# Fitting a minibinder to Streptomyces dihydroxy-acid dehydratase

How do you cover a greasy patch of protein when charged side chains lie all around it? Burying nonpolar surface is favorable, but stripping water from a charge is costly unless a partner replaces it. That was the problem posed by this mostly helical site on dihydroxy-acid dehydratase from Streptomyces. Nothing was measured at the bench: the structures and the effects on binding were all computed.

The target sequence, possibly one domain of the protein: MNGTAPRRRGRPARQEAGTGPSAQQKILDAARTEFAERGYDKTSIRGIAKAAGVDPALVHHYFGTKDEVFAAAIEVSFEPALMLPALLAGGPDGIGERLARFFIGVWENPVTRAPLLAVIRSALTHEAAAKVLRTFVLRRLLERVAEELDVPDPTFRAELAASHMIGIAFLRYVIRAEPLASVDTEEIITMVAPTLQRYLTEA

The starting binder, 80 residues long: GPLTSAEEAMERERDRFLAAARRLFDEARARGEEVTPEAHARSYMDLQLRLMRPAFRGESPFGPRFQQRLFDALLDELSR

Structure prediction before any mutation:
């Protein structure tokens, strides 16, 4: 076969772009599978690496600790929260309404709601998963919100806002408690927005 | 012209935004879905903008040129 150029060797970036899942994505996929099948406690970095077909050093390189790879593996379920800094950068006026509308919009959309329901159900039945979700996922989201606030006690204020909206989501979408499960979302937003505004902007 | 505050905040999250889109694309392909990079980039972008618009009274906080740049970055990422 004269004249056939040798195939270009896959460098990590080129392999990631040209042929299939990146090493980082392979690790995340393996981690999600391992955590789902074995639970948090029985999953190890070495087990994840073996399932992903990579060296354990690479898992440590991309993600760090077991807790950090678990948080990263489920972070895609909280992907809409990546927009929170942009929502906060819209300024302090009306921020309570913007956050209430954004949060409710995520839960009202079947595509974004489904993975959130799955994660919450895991946390309700597995204490180790609940601890990781609280420690890494919720704390990281709250830290990100708090960084954008220019008020005293920004972490506490972000916690209050989150707790209020999480409570509503749990009662409306998980428990389906009436009347909250059936009222018009505009009524919920109208009632809640001033309270979130107060949490996030009043000294 | 200069970026708005919302656009600057999105730039700080750009790598995570692209990585999330990549993960969802790879998962769809792994499930056997026939999805092109362009179709997935469009669908992901449309979803994100739809979630944002109610918060800004129906108007995106991102200008049209910024939206195009973000879409181009998504397409480039997914086409690798």
């Amino acid at each position: 076969m004269n004249g056939t150029a040798p195939r270009r060797r896959g460098r990590p970036a080129r392999q990631e772009a040209g042929t299939g899942p990146s090493a980082q994505q392979k690790i995340l996929d393996a981690a999600r599978t391992e955590f789902a099948e074995r639970g948090y406690d029985k999953t190890s970095i070495r087990g994840i690496a073996k399932a992903a077909g990579v060296d354990p050093a690479l898992v440590h390189h991309y993600f760090g600790t077991k807790d950090e790879v678990f948080a990263a593996a489920i972070e895609v379920s909280f992907e809409p929260a990546l927009m929170l800094p942009a929502l906060l950068a819209g300024g302090p006026d009306g921020i309570g309404e913007r956050l209430a509308r954004f949060f409710i919009g995520v839960w009202e959309n079947p595509v974004t709601r489904a993975p959130l329901l799955a994660v919450i159900r895991s946390a309700l039945t597995h204490e180790a998963a609940a601890k990781v979700l609280r420690t890494f996922v919720l704390r990281r989201l709250l830290e990100r919100v708090a960084e954008e606030l220019d008020v005293p006690d920004p972490t506490f204020r972000a916690e209050l806002a989150a707790s209020h909206m999480i409570g509503i989501a749990f009662l409306r979408y998980v428990i389906r408690a009436e009347p909250l499960a059936s009222v018009d979302t505009e009524e919920i937003i109208t009632m809640v927005a001033p309270t979130l505004q107060r949490y996030l902007t009043e000294a | 012209g200069p970026l708005t505050s919302a656009e600057e905040a999105m730039e700080r999250e750009r790598d995570r935004f692209l990585a999330a889109a990549r993960r969802l694309f790879d998962e769809a392909r792994a499930r056997g879905e026939e999805v092109t990079p362009e179709a997935h980039a469009r669908s992901y972008m449309d979803l994100q903008l739809r979630l944002m618009r109610p918060a800004f009274r129906g108007e995106s906080p991102f200008g049209p040129r910024f939206q195009q740049r973000l879409f181009d970055a998504l397409l480039d990422e997914l086409s690798r």

Each variant carried one binder mutation and was compared with the template, meaning the best design up to that point.

## 1. E13K

With E13K, predicted affinity decreased. The glutamate, in the binder's first helix, had rested against target P85 and formed a salt bridge with target R144. Lysine probably turned that attraction into repulsion, although the variant could not be placed reliably on the target.

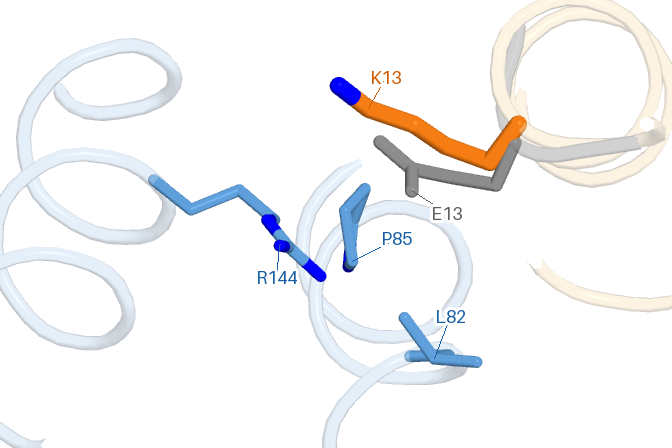
E13K laid onto the template's pose near target L82, P85 and R144, with the old side chain gray, the new one orange and target residues blue. In every panel, a dashed line is a polar contact in that particular model; the text counts only contacts that most of the models share.

## 2. A6T

A6T was expected to hurt binding. This first-helix alanine only grazed target A86 and A89, and with threonine the binding geometry became uncertain. A branched side chain may have suited the helix less well, but such faint contacts offered little explanation.

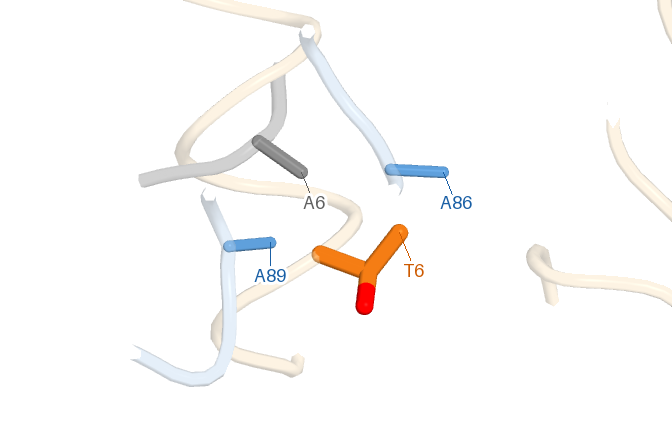
A6T beside target A86 and A89.

## 3. L51R

The modelled interaction got weaker with L51R. Leucine, in the binder's second helix, had lain against target P80 and T112. No dependable arrangement emerged for arginine, perhaps because its charge was costly to bury there. The starting design remained the template.

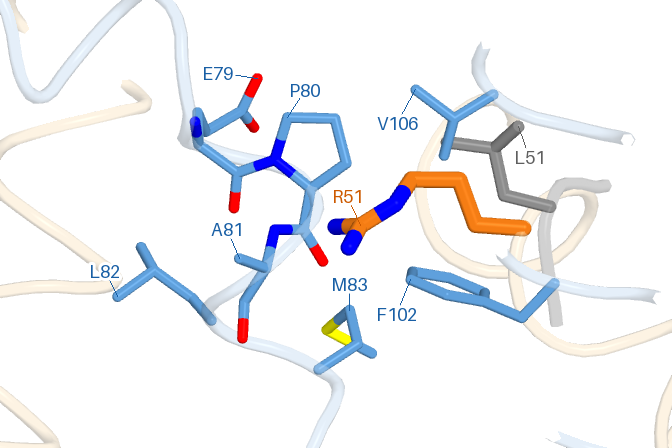
L51R superimposed on the template's pose, near target P80, M83, F102 and V106.

## 4. S5P

With S5P, predicted affinity increased greatly, and this variant became the template. Proline touched target A89, just as serine had, while binder M52 gained a contact with target F102. Position 5 lay at the start of the first helix, where proline's ring can restrain the backbone without disrupting helical hydrogen bonds. That restraint may have helped seat the binder.

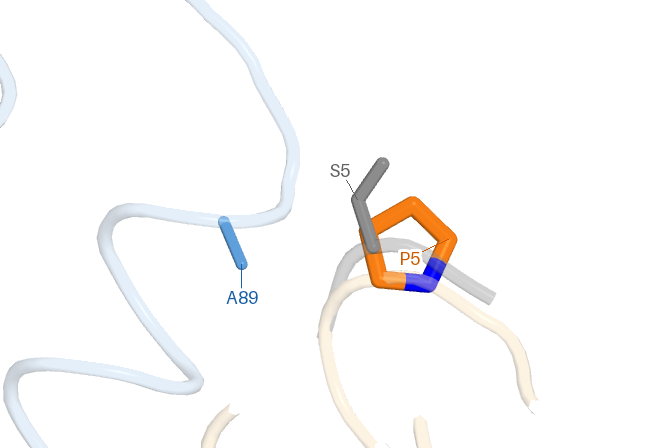
S5P next to target A89.

## 5. L51N

The modelled interface deteriorated with L51N. In the new template, leucine sat against target F102 and V106. Asparagine kept only the F102 contact, although binder F62 gained one with target M83. A polar amide was presumably a poor cover for this hydrophobic patch.

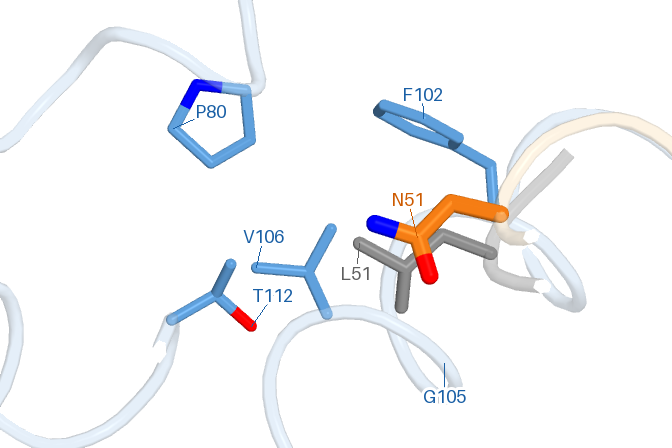
L51N among target P80, F102, G105, V106 and T112.

## 6. L51M

L51M decreased predicted affinity. Methionine met target P80 instead of F102 and V106, and binder R57 came close to the similarly charged target R101. Since methionine is also nonpolar, the result suggested that leucine's branched shape mattered along with its greasiness.

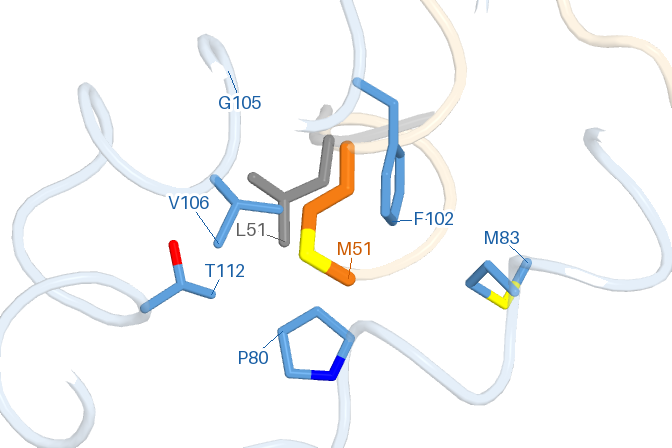
L51M with target P80, M83, F102 and V106.

## 7. L51G

The modelled interaction got much weaker with L51G. Glycine removed the side chain that had covered target F102 and V106, and no trustworthy placement was found. Both the lost packing and a more flexible helix could have contributed.

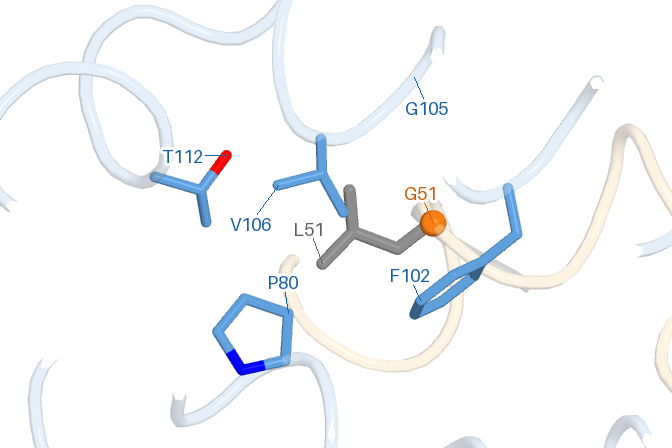
L51G overlaid on the template's pose, near target P80, F102 and V106.

## 8. F56L

F56L was expected to hurt badly. At the end of the binder's second helix, phenylalanine had pressed against target L87 and R98. Leucine left the complex poorly defined. Its smaller side chain probably could not replace a broad, flat ring, which can lie along both a leucine and an arginine.

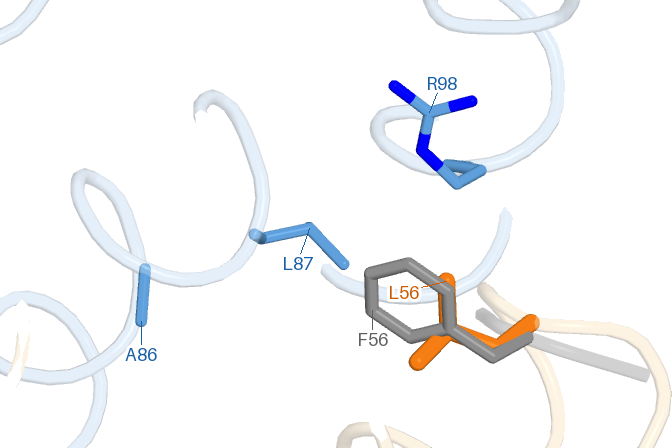
F56L beside target A86, L87 and R98.

## 9. A21K

The modelled interface improved with A21K. Alanine, in the first helix, had scarcely reached target E79, whereas lysine formed a salt bridge with it. Binder Y44 gave up its hydrogen bond and packing with that glutamate, while binder A9 and L24 gained contacts with target A86 and V76, respectively. The charge pair and added packing apparently outweighed the loss. The template now carried S5P and A21K.

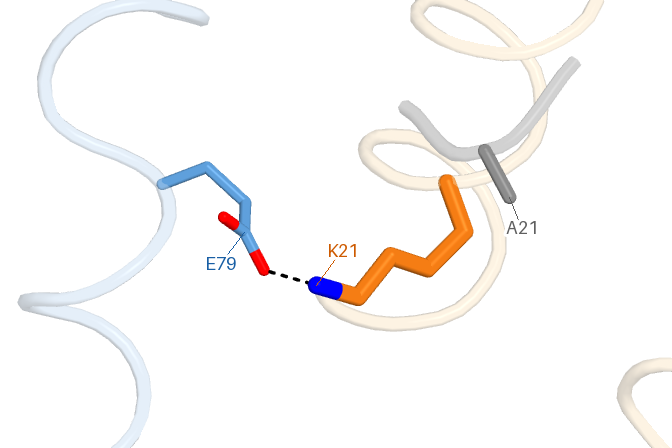
A21K alongside target E79.

## 10. L24R

Predicted affinity decreased sharply with L24R. This first-helix leucine had leaned on target V76 and E79. Arginine might seem a natural partner for the glutamate, but binder K21 already paired with it, and the valine probably needed a nonpolar neighbor. The variant's own contacts were too uncertain to confirm this.

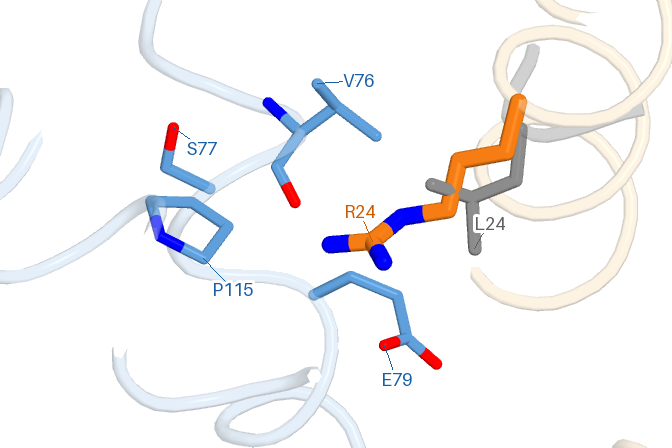
L24R laid onto the template's pose, with target V76, S77, E79 and P115.

## 11. L51G

L51G, now in the template containing K21, made the modelled interface deteriorate severely. Without leucine against target F102 and V106, the binder again lacked a credible position. The added salt bridge seemingly could not compensate.

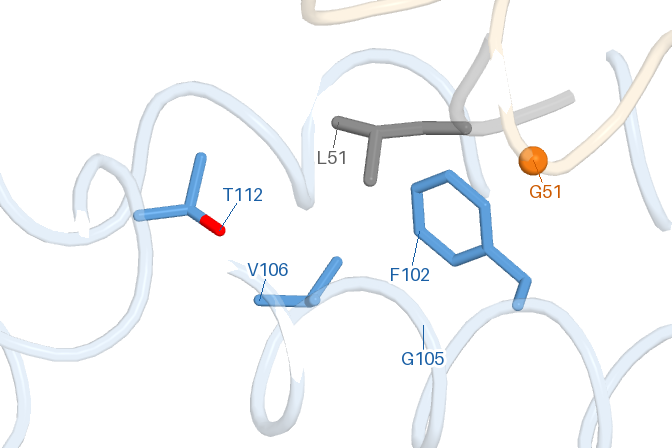
L51G superimposed on the template's pose, by target F102, G105, V106 and T112.

## 12. P5V

With P5V, the modelled interaction got far weaker. Proline had rested on target A89, and the valine variant could not be positioned with confidence. Valine is nonpolar and similar in size, so proline's advantage more likely came from its backbone constraint.

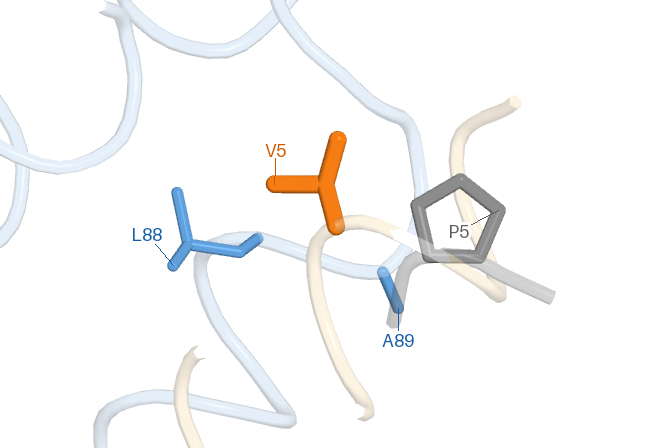
P5V near target L88 and A89.

## 13. E13K

On the current template, E13K was expected to hurt substantially. Glutamate still touched target P85 and paired with target R144, and reversing its charge again left the binding mode unresolved. That pairing appeared to matter despite the gains elsewhere.

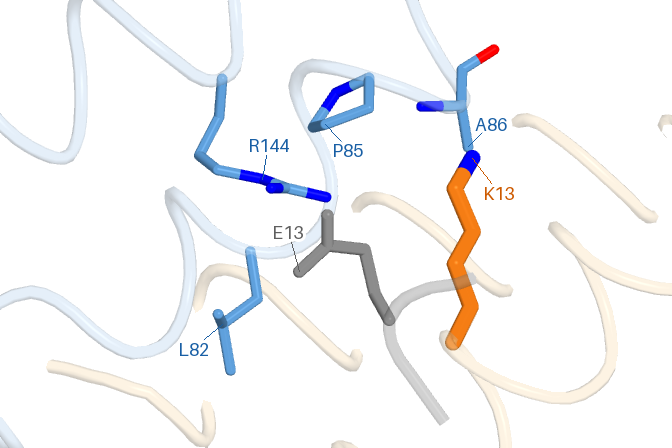
E13K overlaid on the template's pose, beside target L82, P85, A86 and R144.

## 14. P5A

P5A brought a large decrease in predicted affinity. With proline no longer against target A89, no convincing complex emerged. Alanine is an excellent helix former, yet it fell short of proline as serine and valine had, pointing again to the ring.

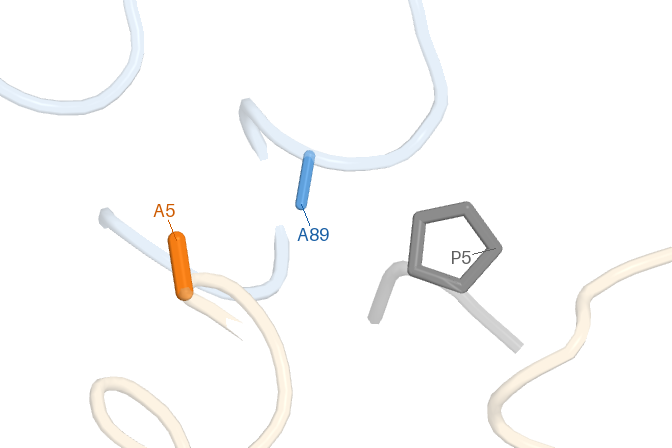
P5A laid onto the template's pose next to target A89.

## 15. P54E

The modelled interaction got stronger with P54E, which joined S5P and A21K in the template. Both side chains merely brushed target R101, so direct contacts did not explain the gain. Nearby, binder M52 picked up target A86, binder A55 shifted from target R98 to F102, and binder R57 settled against target E97, while binder Q48 lost its packing with target M83. Removing a proline late in the second helix may have let this segment adjust.

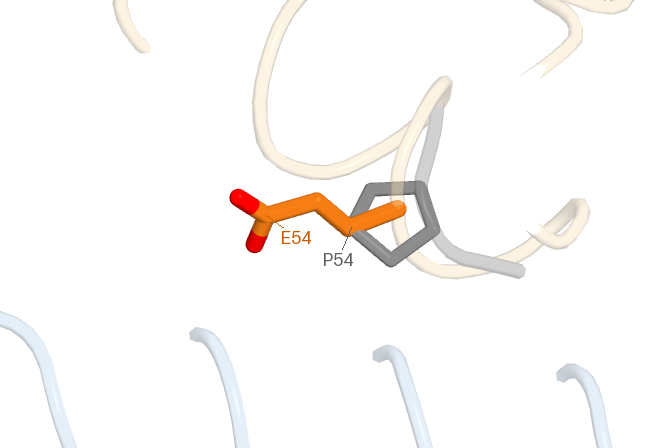
P54E, with no target residue close enough to be drawn.

## 16. Q48E

Q48E left predicted affinity about the same. Glutamine, in the second helix, had skimmed target E79, P80 and M83. Glutamate made firmer contact with M83 but brought its negative charge near E79. Other contacts came and went, and the effects may have cancelled. The mutation was not kept.

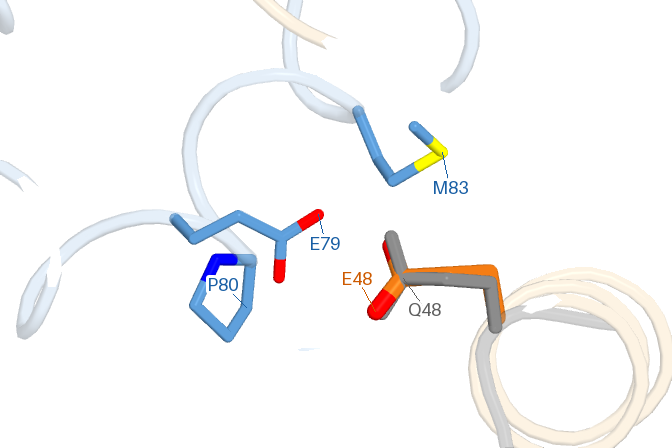
Q48E with target E79, P80 and M83.

## 17. A55L

The modelled interface deteriorated greatly with A55L. Alanine, in the second helix, had touched target F102, and leucine reached target R98 and R101 as well. Binder F56 and F62 also gained contacts, but binder L24, A30 and L47 lost theirs with target V76, D29 and V111, respectively. The extra bulk may have tilted the binder, trading the wider fit for local packing.

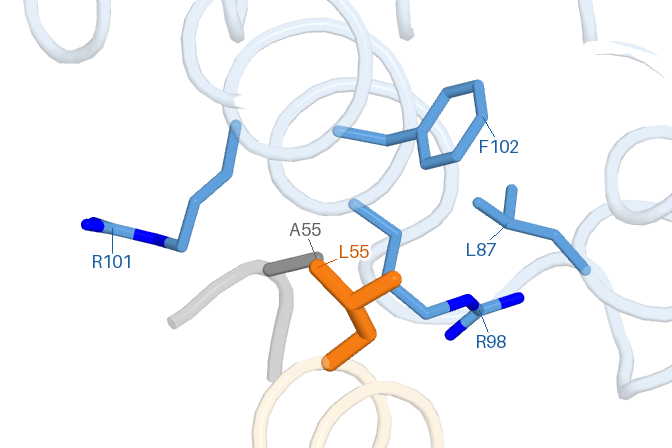
A55L among target L87, R98, R101 and F102.

## 18. R57G

R57G was expected neither to help nor to hurt appreciably. This loop arginine had formed a salt bridge with target E97 while lying against the positive target R101. Glycine made no lasting contact, so an attraction and a repulsion perhaps disappeared together. The template kept its arginine.

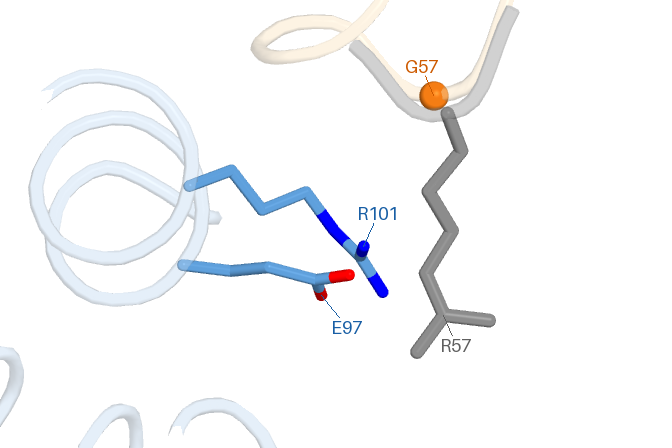
R57G near target E97 and R101.

## What this target wants from a binder

The best design combined S5P, A21K and P54E. Its predicted affinity was far higher than that of the starting design, and its interface was modelled with confidence.

Its sequence: GPLTPAEEAMERERDRFLAAKRRLFDEARARGEEVTPEAHARSYMDLQLRLMREAFRGESPFGPRFQQRLFDALLDELSR

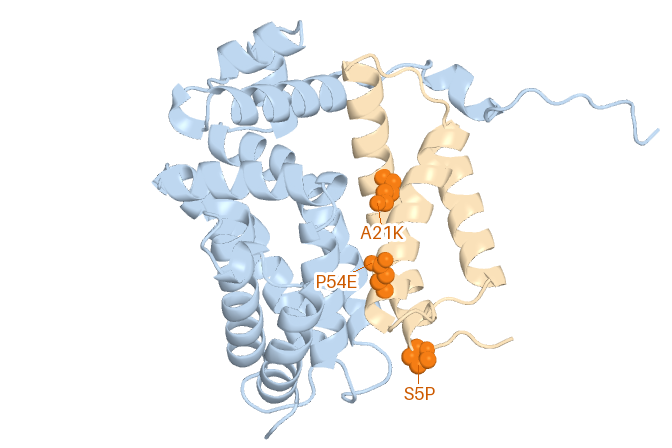
The whole final complex, with the target pale blue, the binder pale orange and the side chains that differ from the start as orange spheres.

The predictions favored a closely fitted nonpolar center: binder L51 against target F102, G105 and V106, aromatic binder F56 against target L87 and R98, and a small alanine at binder position 55. Binder M10, F17 and M52 covered target M83, though they were never varied.

Around that center, they favored complementary charges, with an acid at binder position 13 for target R144 and a lysine at 21 for target E79. Along the binder's backbone, proline was preferred at 5, where the first helix began, and glutamate over proline at 54. Binder positions 48 and 57 tolerated the mutations tried.

The changes to avoid in the binder, by these predictions, were reversing the charge at 13, putting arginine in place of L24, replacing P5 or L51, trading the ring at 56 for leucine, and adding bulk at 6 or 55.